# Shaping a nanobody against a UPF0033 domain

A lysine on a helix stands beside an exposed strand in our target, a UPF0033 domain-containing protein from Oceanospirillales. It offers a partner both a positive charge and a long hydrocarbon stem.

Target sequence: MGANVSDLTRQEFTLQLDLKGLSCPLPLLKMKLALKKLEPGQIIYVETSDSGSWQDFHKFTTITDNELISAQECDSSYQFVIKKGS

Starting nanobody: QVQLQESGGGLVAAGGSLRLSCAASGNISSINAMGWYRQAPGKERELVASILNPRSPDYADSVKGRFTISRDNAKNTVYLAMASLKPEDTAVYYCAAARSVFIDPSGRFNPLDPYWGQGTQVTVSS

Predicted structure:
């Protein structure tokens, strides 16, 4: 599920959010604000570069009903696909 | 594969109101966002209003408080209610529809490969 997100951006997710260059806690905060714009079942693609965001995003999706569809680390950036929960 | 049909443009006196409509047809099940852009003579096309979900409208600062975007999903139609019109609102207004949007670091919506309508002229006389 969600392994090749670049081919899917036009067809698979609702909102793309580029948070590269931001430091904790900004990536998590901005991602949470963006999720408020979505309806349940809609999908956000998020890109970050701060290594702290990896743990923050995994923890956030574990303790909420938002589903982490995929998470990837590529060199110095991280890519997350998250499905809005209820 | 998506067709957009605008209507509701015309000539109106300053202080007046107009309501633009844009009906979408074709392969529309994947359309997540709709919006209105405008282009005045000698200027670049600019966002007027967009709507991702009924609770997620976005407006250009110049129209906030005067224009209202709304969406009727049953009719696959987006509306732009324009009130307190000014001569500087004179432009061609374009409907846009997209499967996805991208929010850059400045918070601006950037449509990803949008479909465009043909445009409807709005002229506000002083």
């Amino acid at each position: 599920m969600g392994a090749n997100v670049s081919d899917l951006t036009r067809q698979e997710f609702t909102l793309q959010l580029d948070l590269k260059g931001l430091s904790c806690p900004l990536p998590l905060l901005k991602m949470k604000l963006a999720l408020k714009k979505l309806e349940p079942g809609q999908i956000i693609y998020v890109e970050t570069s701060d290594s702290g965001s990896w743990q923050d995003f995994h923890k956030f999706t574990t303790i909420t009903d938002n589903e982490l569809i995929s998470a990837q680390e590529c060199d110095s950036s991280y890519q997350f696909v998250i499905k809005k929960g209820s | 594969q998506v067709q957009l049909q605008e209507s509701g443009g015309g000539l109106v006196a300053a202080g007046g109101s107009l309501r633009l409509s844009c009906a979408a047809s074709g392969n529309i099940s994947s359309i997540n966002a709709m919006g209105w852009y405008r282009q005045a003579p000698g200027k670049e096309r600019e966002l007027v209003a967009s709507i991702l979900n009924p609770r997620s409208p976005d407006y250009a600062d110049s129209v906030k408080g005067r224009f209202t975007i709304s969406r009727d999903n049953a009719k696959n139609t987006v509306y732009l209610a324009m009130a307190s019109l000014k001569p500087e609102d004179t432009a061609v207004y374009y409907c846009a529809a997209a499967r996805s949007v991208f929010i850059d670091p400045s918070g601006r919506f950037n449509p990803l490969d949008p479909y465009w309508g043909q445009g409807t002229q709005v002229t506000v006389s002083s």

Numbering runs sequentially along each chain and follows no antibody scheme. Every structure and every change in binding here is computed, with no measurement to confirm it.

The lysine is Lys37, and the binder's CDR2 loop lies against it and nearby Glu39. CDR3 runs along the target strand from Leu15 to Asp18. Each variant is made from the best design so far, called the template, and compared with it.

## 1. R99E

The predicted grip of the R99E variant on the target loosens. In CDR3, Arg99 only grazes the target's Arg10, Phe13 and Thr14, and with glutamate no reliable pose emerges. The charge reversal may be responsible, but such faint contacts cannot establish that.

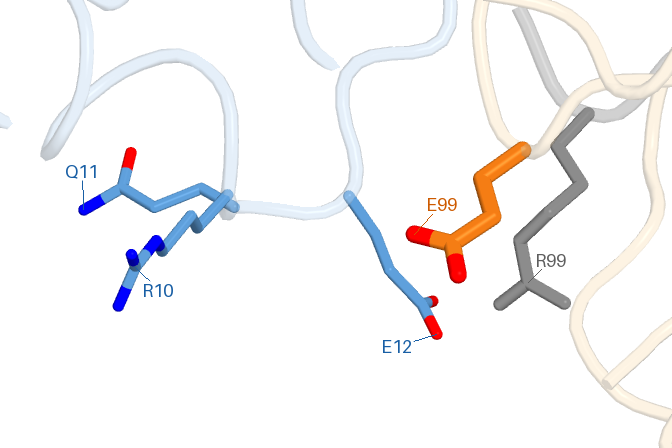
R99E near target Arg10, Gln11 and Glu12, with the old side chain gray, the new one orange and target residues blue. These views use one predicted model apiece and draw its polar contacts as dashes; a bond that most other predictions lack is treated as absent in the text.

## 2. N53G/R108Q/L112R

With N53G/R108Q/L112R, modelled binding holds. In CDR2, Gly53 gives up hydrogen bonds to the target's Gln42 and Lys37 backbone. In CDR3, Arg112 gains one to target Gln16, while position 108 stays unengaged. Gains may offset losses, and the template stays.

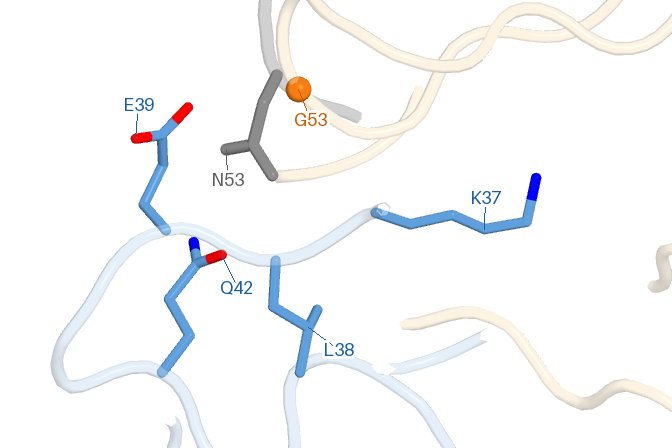
N53G beside target Lys37, Leu38, Glu39 and Gln42.

## 3. N32Y

Carrying N32Y, the binder is predicted to interact far more weakly than the template. Asn32 of CDR1 rests against target Thr14, whereas the tyrosine variant cannot be placed with confidence. The ring may be too bulky for this spot.

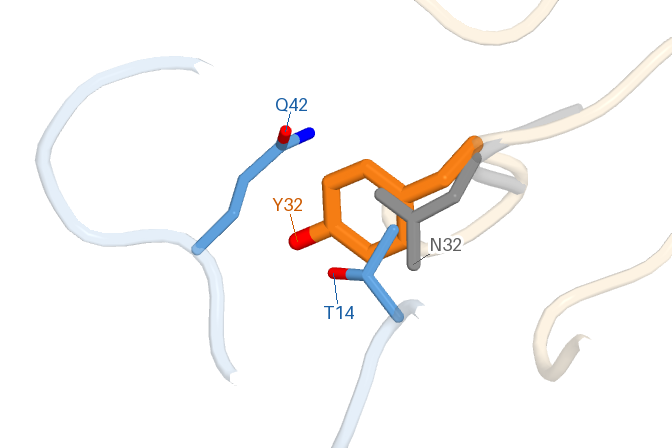
N32Y laid onto the template's pose, near target Thr14 and Gln42.

## 4. F102Y

For F102Y, computation gives much tighter binding. Phe102 of CDR3 lies across the target's Gln16 and Asp18. Tyrosine keeps that packing and adds a hydrogen bond to Asp18, against which binder Pro105 now also settles. The hydroxyl probably suits this polar strand surface by giving the carboxylate a donor without sacrificing the ring. This variant becomes the template.

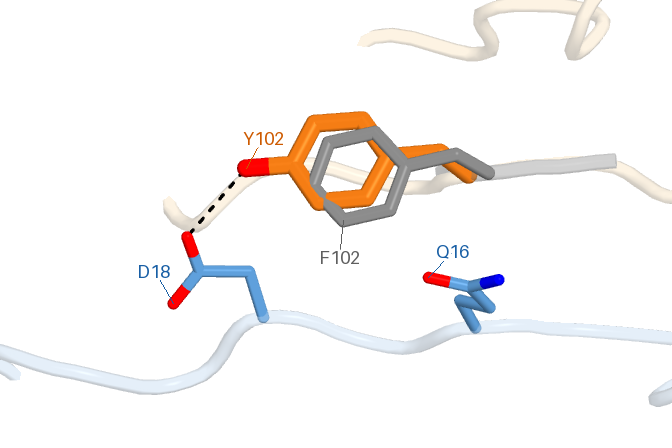
F102Y with target Gln16 and Asp18.

## 5. V101A

The modelled grip of the V101A variant loosens sharply. Val101 of CDR3 touches target Leu15 and pairs its backbone with those of Thr14 and Gln16. Alanine keeps only the Gln16 bond. The pose shifts, breaking the binder's Tyr102 bond to Asp18 and its Asp58 salt bridge to Lys37. In this template, valine seems to hold the loop in position.

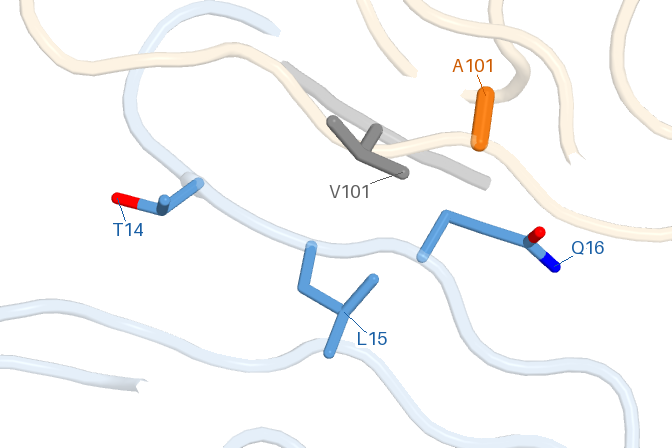
V101A with target Thr14, Leu15 and Gln16.

## 6. P105R

With P105R, predicted binding worsens greatly. This CDR3 position trades packing against target Asp18 for a hydrogen bond to the backbone of Lys20. Across the interface, binder Leu52 and Asp58 lose hold of target Lys37, which may outweigh the new bond.

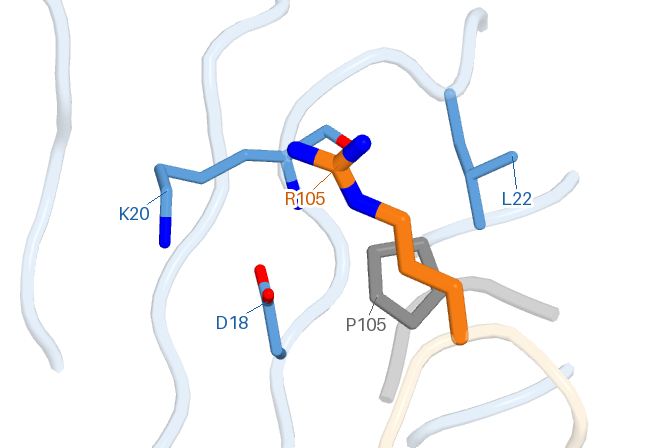
P105R near target Asp18, Lys20 and Leu22.

## 7. R55M/I103V/L112F

Carrying R55M/I103V/L112F, the binder forms a far weaker computed interaction, with no dependable pose. In the template, Ile103 of CDR3 nestles against target Leu15 and Leu17 and pairs with the backbones of Gln16 and Asp18. Binder Leu112 touches Gln16, and Arg55 skims Glu39. Shortening the isoleucine could cost hydrophobic packing, but the three substitutions cannot be separated.

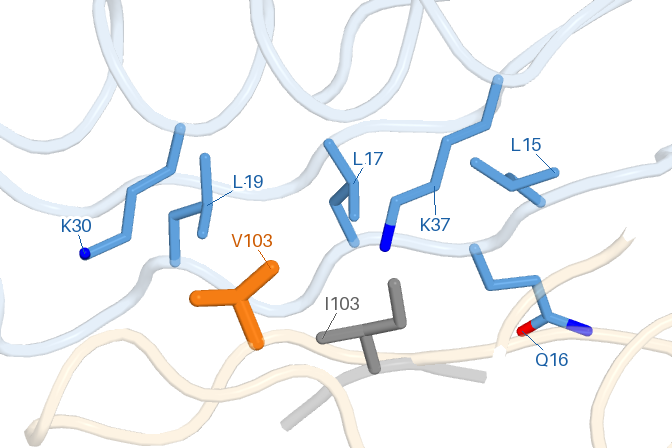
I103V among target residues including Leu15, Gln16 and Leu17.

## 8. R99K

The calculation for R99K gives essentially unaltered binding. Arg99 leans on target Glu12 in this template, while lysine just brushes Phe13 and Thr14. Together with R99E, this suggests that charge matters more here than exact shape. Arginine is retained.

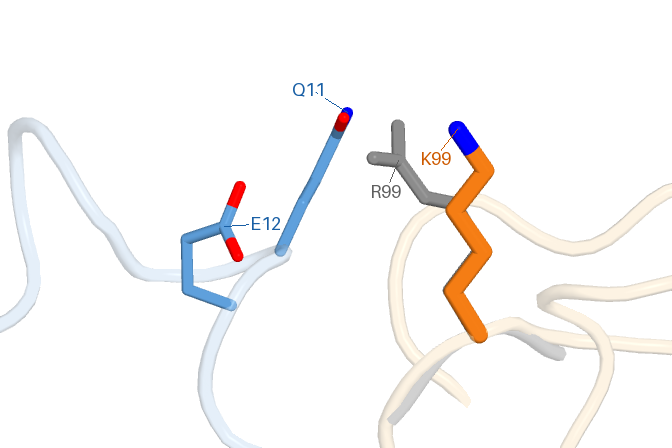
R99K near target Gln11 and Glu12.

## 9. S56Y

The S56Y variant's grip is expected to loosen. Ser56 of CDR2 scarcely reaches target Lys36. Tyrosine presses against Lys37, but binder Asp58 loses its salt bridge to that lysine and Leu52 leaves target Thr14. The added packing apparently fails to repay those losses.

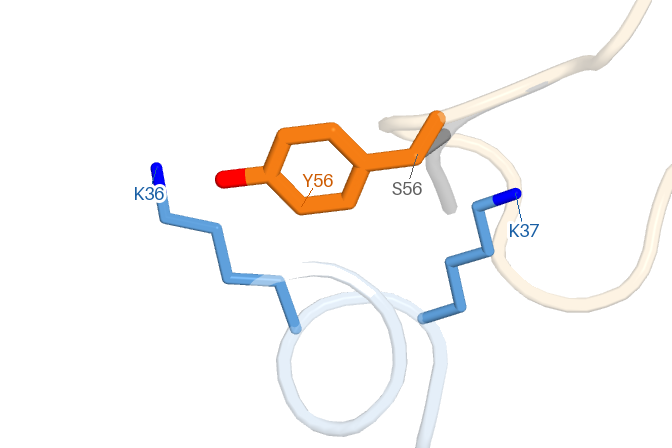
S56Y beside target Lys36 and Lys37.

## 10. N53S

With N53S, modelled binding worsens. Asn53 hydrogen-bonds to the backbone of target Lys37 and lies against Glu39, while the shorter serine hardly reaches either. Lost reach is a plausible cause, and the accompanying substitutions may have masked a similar cost for glycine in variant 2.

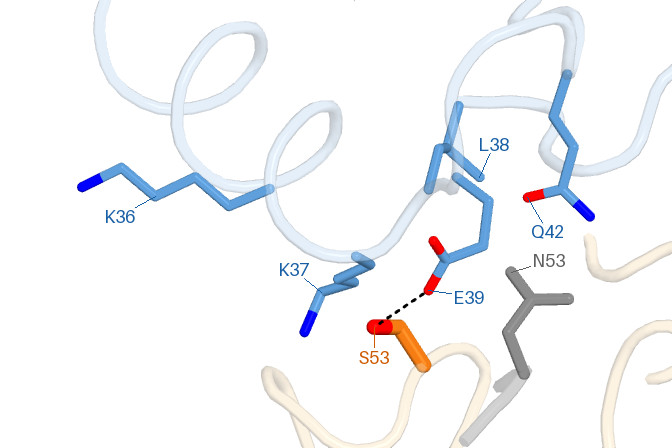
N53S with target Lys36 through Glu39, and Gln42.

## 11. D58N

Carrying D58N, the binder has a far weaker predicted interaction than the template. Asp58 of CDR2 forms a salt bridge with target Lys37, and the variant finds no convincing pose. Asparagine is similar in size but neutral, which points to the negative charge as the useful feature.

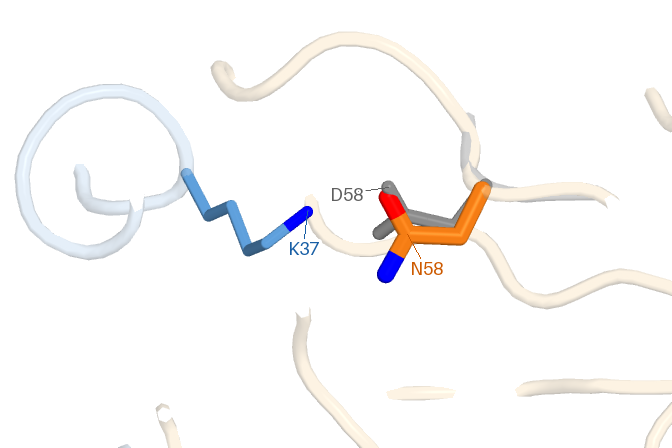
D58N laid onto the template's pose, beside target Lys37.

## 12. R55K

For R55K, computed binding is much weaker. Arg55 of CDR2 makes only glancing contact with target Glu39, yet lysine leaves the pose uncertain despite keeping the charge. The contacts do not explain so large a loss.

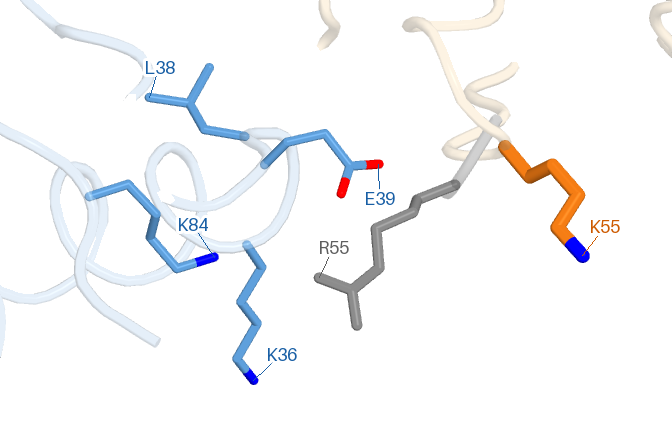
R55K laid onto the template's pose, near target Lys36, Leu38, Glu39 and Lys84.

## 13. P54D/V101A/P105R

The predicted grip of the P54D/V101A/P105R variant neither tightens nor loosens appreciably. Asp54 of CDR2 has no lasting target contact, and Arg105 leaves Asp18 to graze Lys20. Ala101 loses target Leu15 but keeps both backbone bonds, while Tyr102 loses its bond to Asp18. Two substitutions that were each very costly alone are thus tolerated in this combination. The template is unchanged.

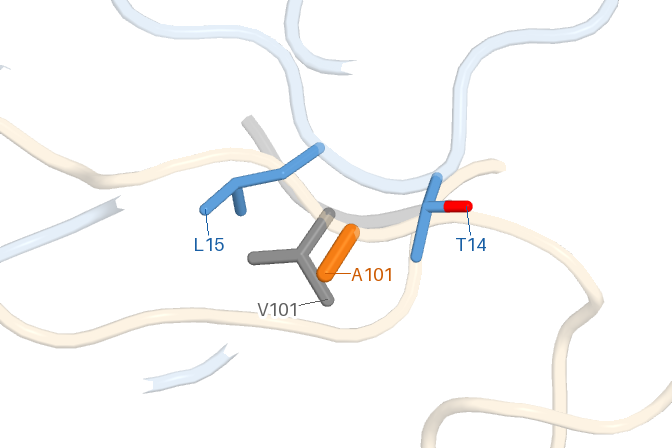
V101A with target Thr14 and Leu15.

## 14. P54D

With P54D alone, modelled binding improves. Pro54 had little contact with target Glu39, and aspartate puts a like charge near it, which cannot itself explain a gain. The benefit may be indirect: binder Asn32 gains a hydrogen bond to Gln42 and Arg55 settles against Lys37, although the Asp58 salt bridge and Leu52's contact with Thr14 disappear. This variant becomes the template.

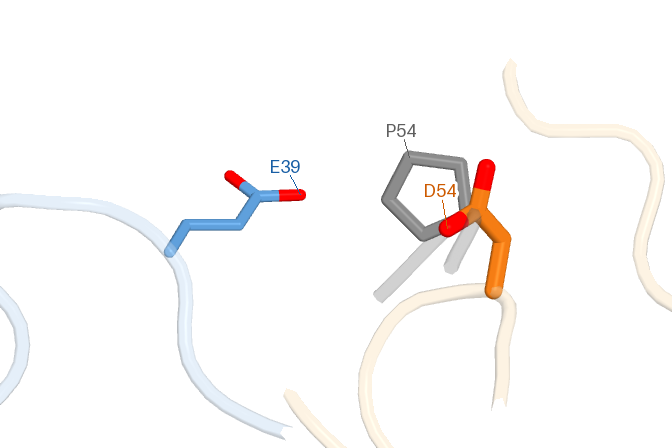
P54D near target Glu39.

## 15. R55G/V101A/P105R

Carrying R55G/V101A/P105R, the binder forms a stronger predicted interaction, and this becomes the template. Arg105 now pairs its backbone with that of target Asp18, hydrogen-bonds to the Lys20 backbone, lies against Leu22 and bonds to Lys30 through its own backbone. Ala101 keeps its two backbone bonds without touching Leu15.

Gly55 gives up arginine's packing against target Lys37 and its salt bridge to Glu39. Binder Asn53 also disengages, while Ser56 gains a hydrogen bond to Lys37. Only R55G distinguishes this sequence from variant 13, so glycine appears to help in this setting, perhaps by letting CDR2 relax as CDR3 seats more fully.

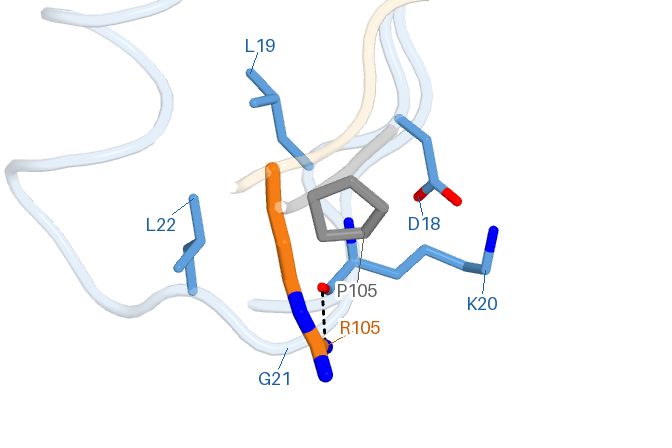
P105R along target Asp18 through Leu22.

## 16. A101M

Computation gives much weaker binding for A101M. Methionine keeps both backbone bonds and reaches target Leu15, but binder Arg105 loses its backbone pairing with Asp18 and its contact with Leu22. The longer side chain may push the rest of CDR3 out of alignment.

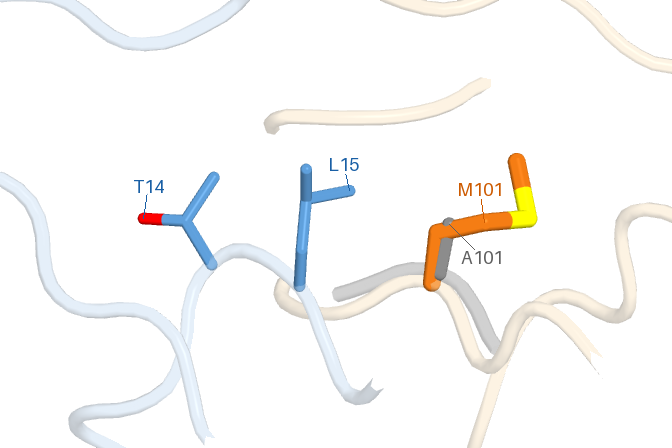
A101M with target Thr14 and Leu15.

## 17. A101L

The modelled grip of the A101L variant loosens greatly. Where alanine pairs with target Thr14 and Gln16, leucine yields no trustworthy pose. Position 101 seems to have room for valine or alanine, depending on the other substitutions, but little more.

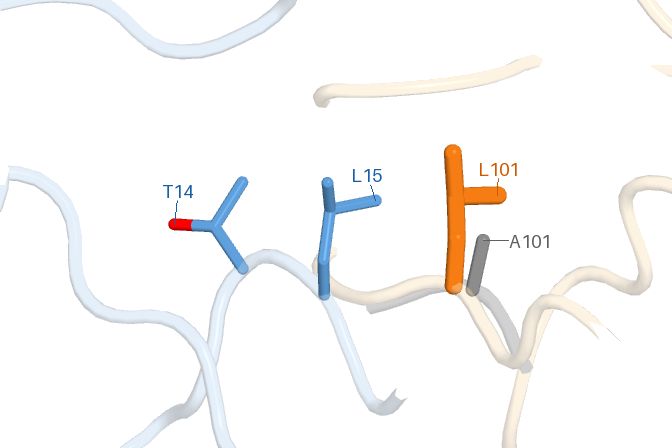
A101L with target Thr14 and Leu15.

## 18. Y102S

With Y102S, predicted binding worsens. Tyr102 covers target Gln16 and Asp18 and hydrogen-bonds to the latter, whereas serine merely brushes Gln16. A hydroxyl alone seems insufficient without the ring to provide packing and reach.

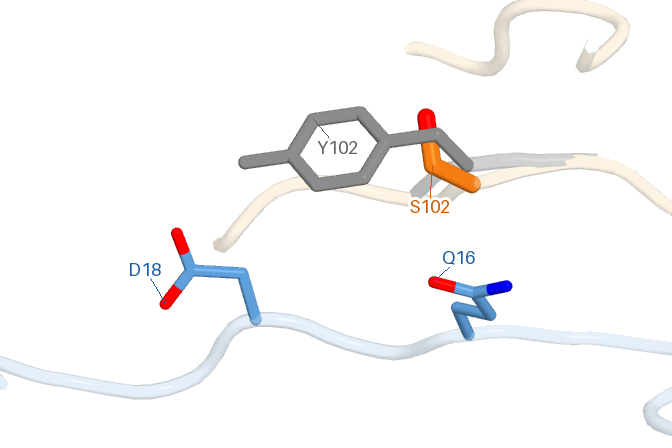
Y102S with target Gln16 and Asp18.

## The resulting design

The best design is variant 15, carrying P54D/R55G/V101A/F102Y/P105R. It is predicted to bind far better than the starting nanobody, and its interface is modelled with confidence.

Final sequence: QVQLQESGGGLVAAGGSLRLSCAASGNISSINAMGWYRQAPGKERELVASILNDGSPDYADSVKGRFTISRDNAKNTVYLAMASLKPEDTAVYYCAAARSAYIDRSGRFNPLDPYWGQGTQVTVSS

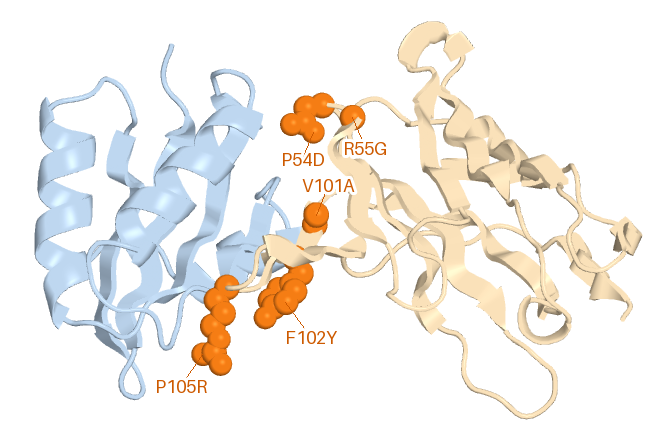
The whole final complex, with the target pale blue, the binder pale orange and side chains that differ from the start as orange spheres.

## What this target wants from a binder

The predictions favor a CDR3 whose backbone pairs with the target's Thr14, Gln16 and Asp18 through binder positions 101, 103 and 105. Tyrosine at 102 is the clearest single gain, supplying a ring for packing and a donor for Asp18. Hydrophobic Ile103 covers target Leu15 and Leu17. Position 101 should stay small. Alanine there and arginine at 105, which extends the interface to target Lys20, Leu22 and Lys30, come out ahead only in the design that also has Asp54 and Gly55.

In CDR2, the predictions favor a negative charge near target Lys37. Binder Asp58 supplies the salt bridge in an earlier template and Asp54 in the final design, supported by packing from Leu52 and a hydrogen bond from Ser56. They also favor a compact polar side chain at binder position 32 and a positive one at 99.

The models argue against bulky side chains at binder positions 32, 56 and 101, an acid at 99, removing the ring at 102, and neutralizing the acid that pairs with Lys37. Even a conservative substitution such as R55K can be costly, so each one needs to be judged in the template that will carry it.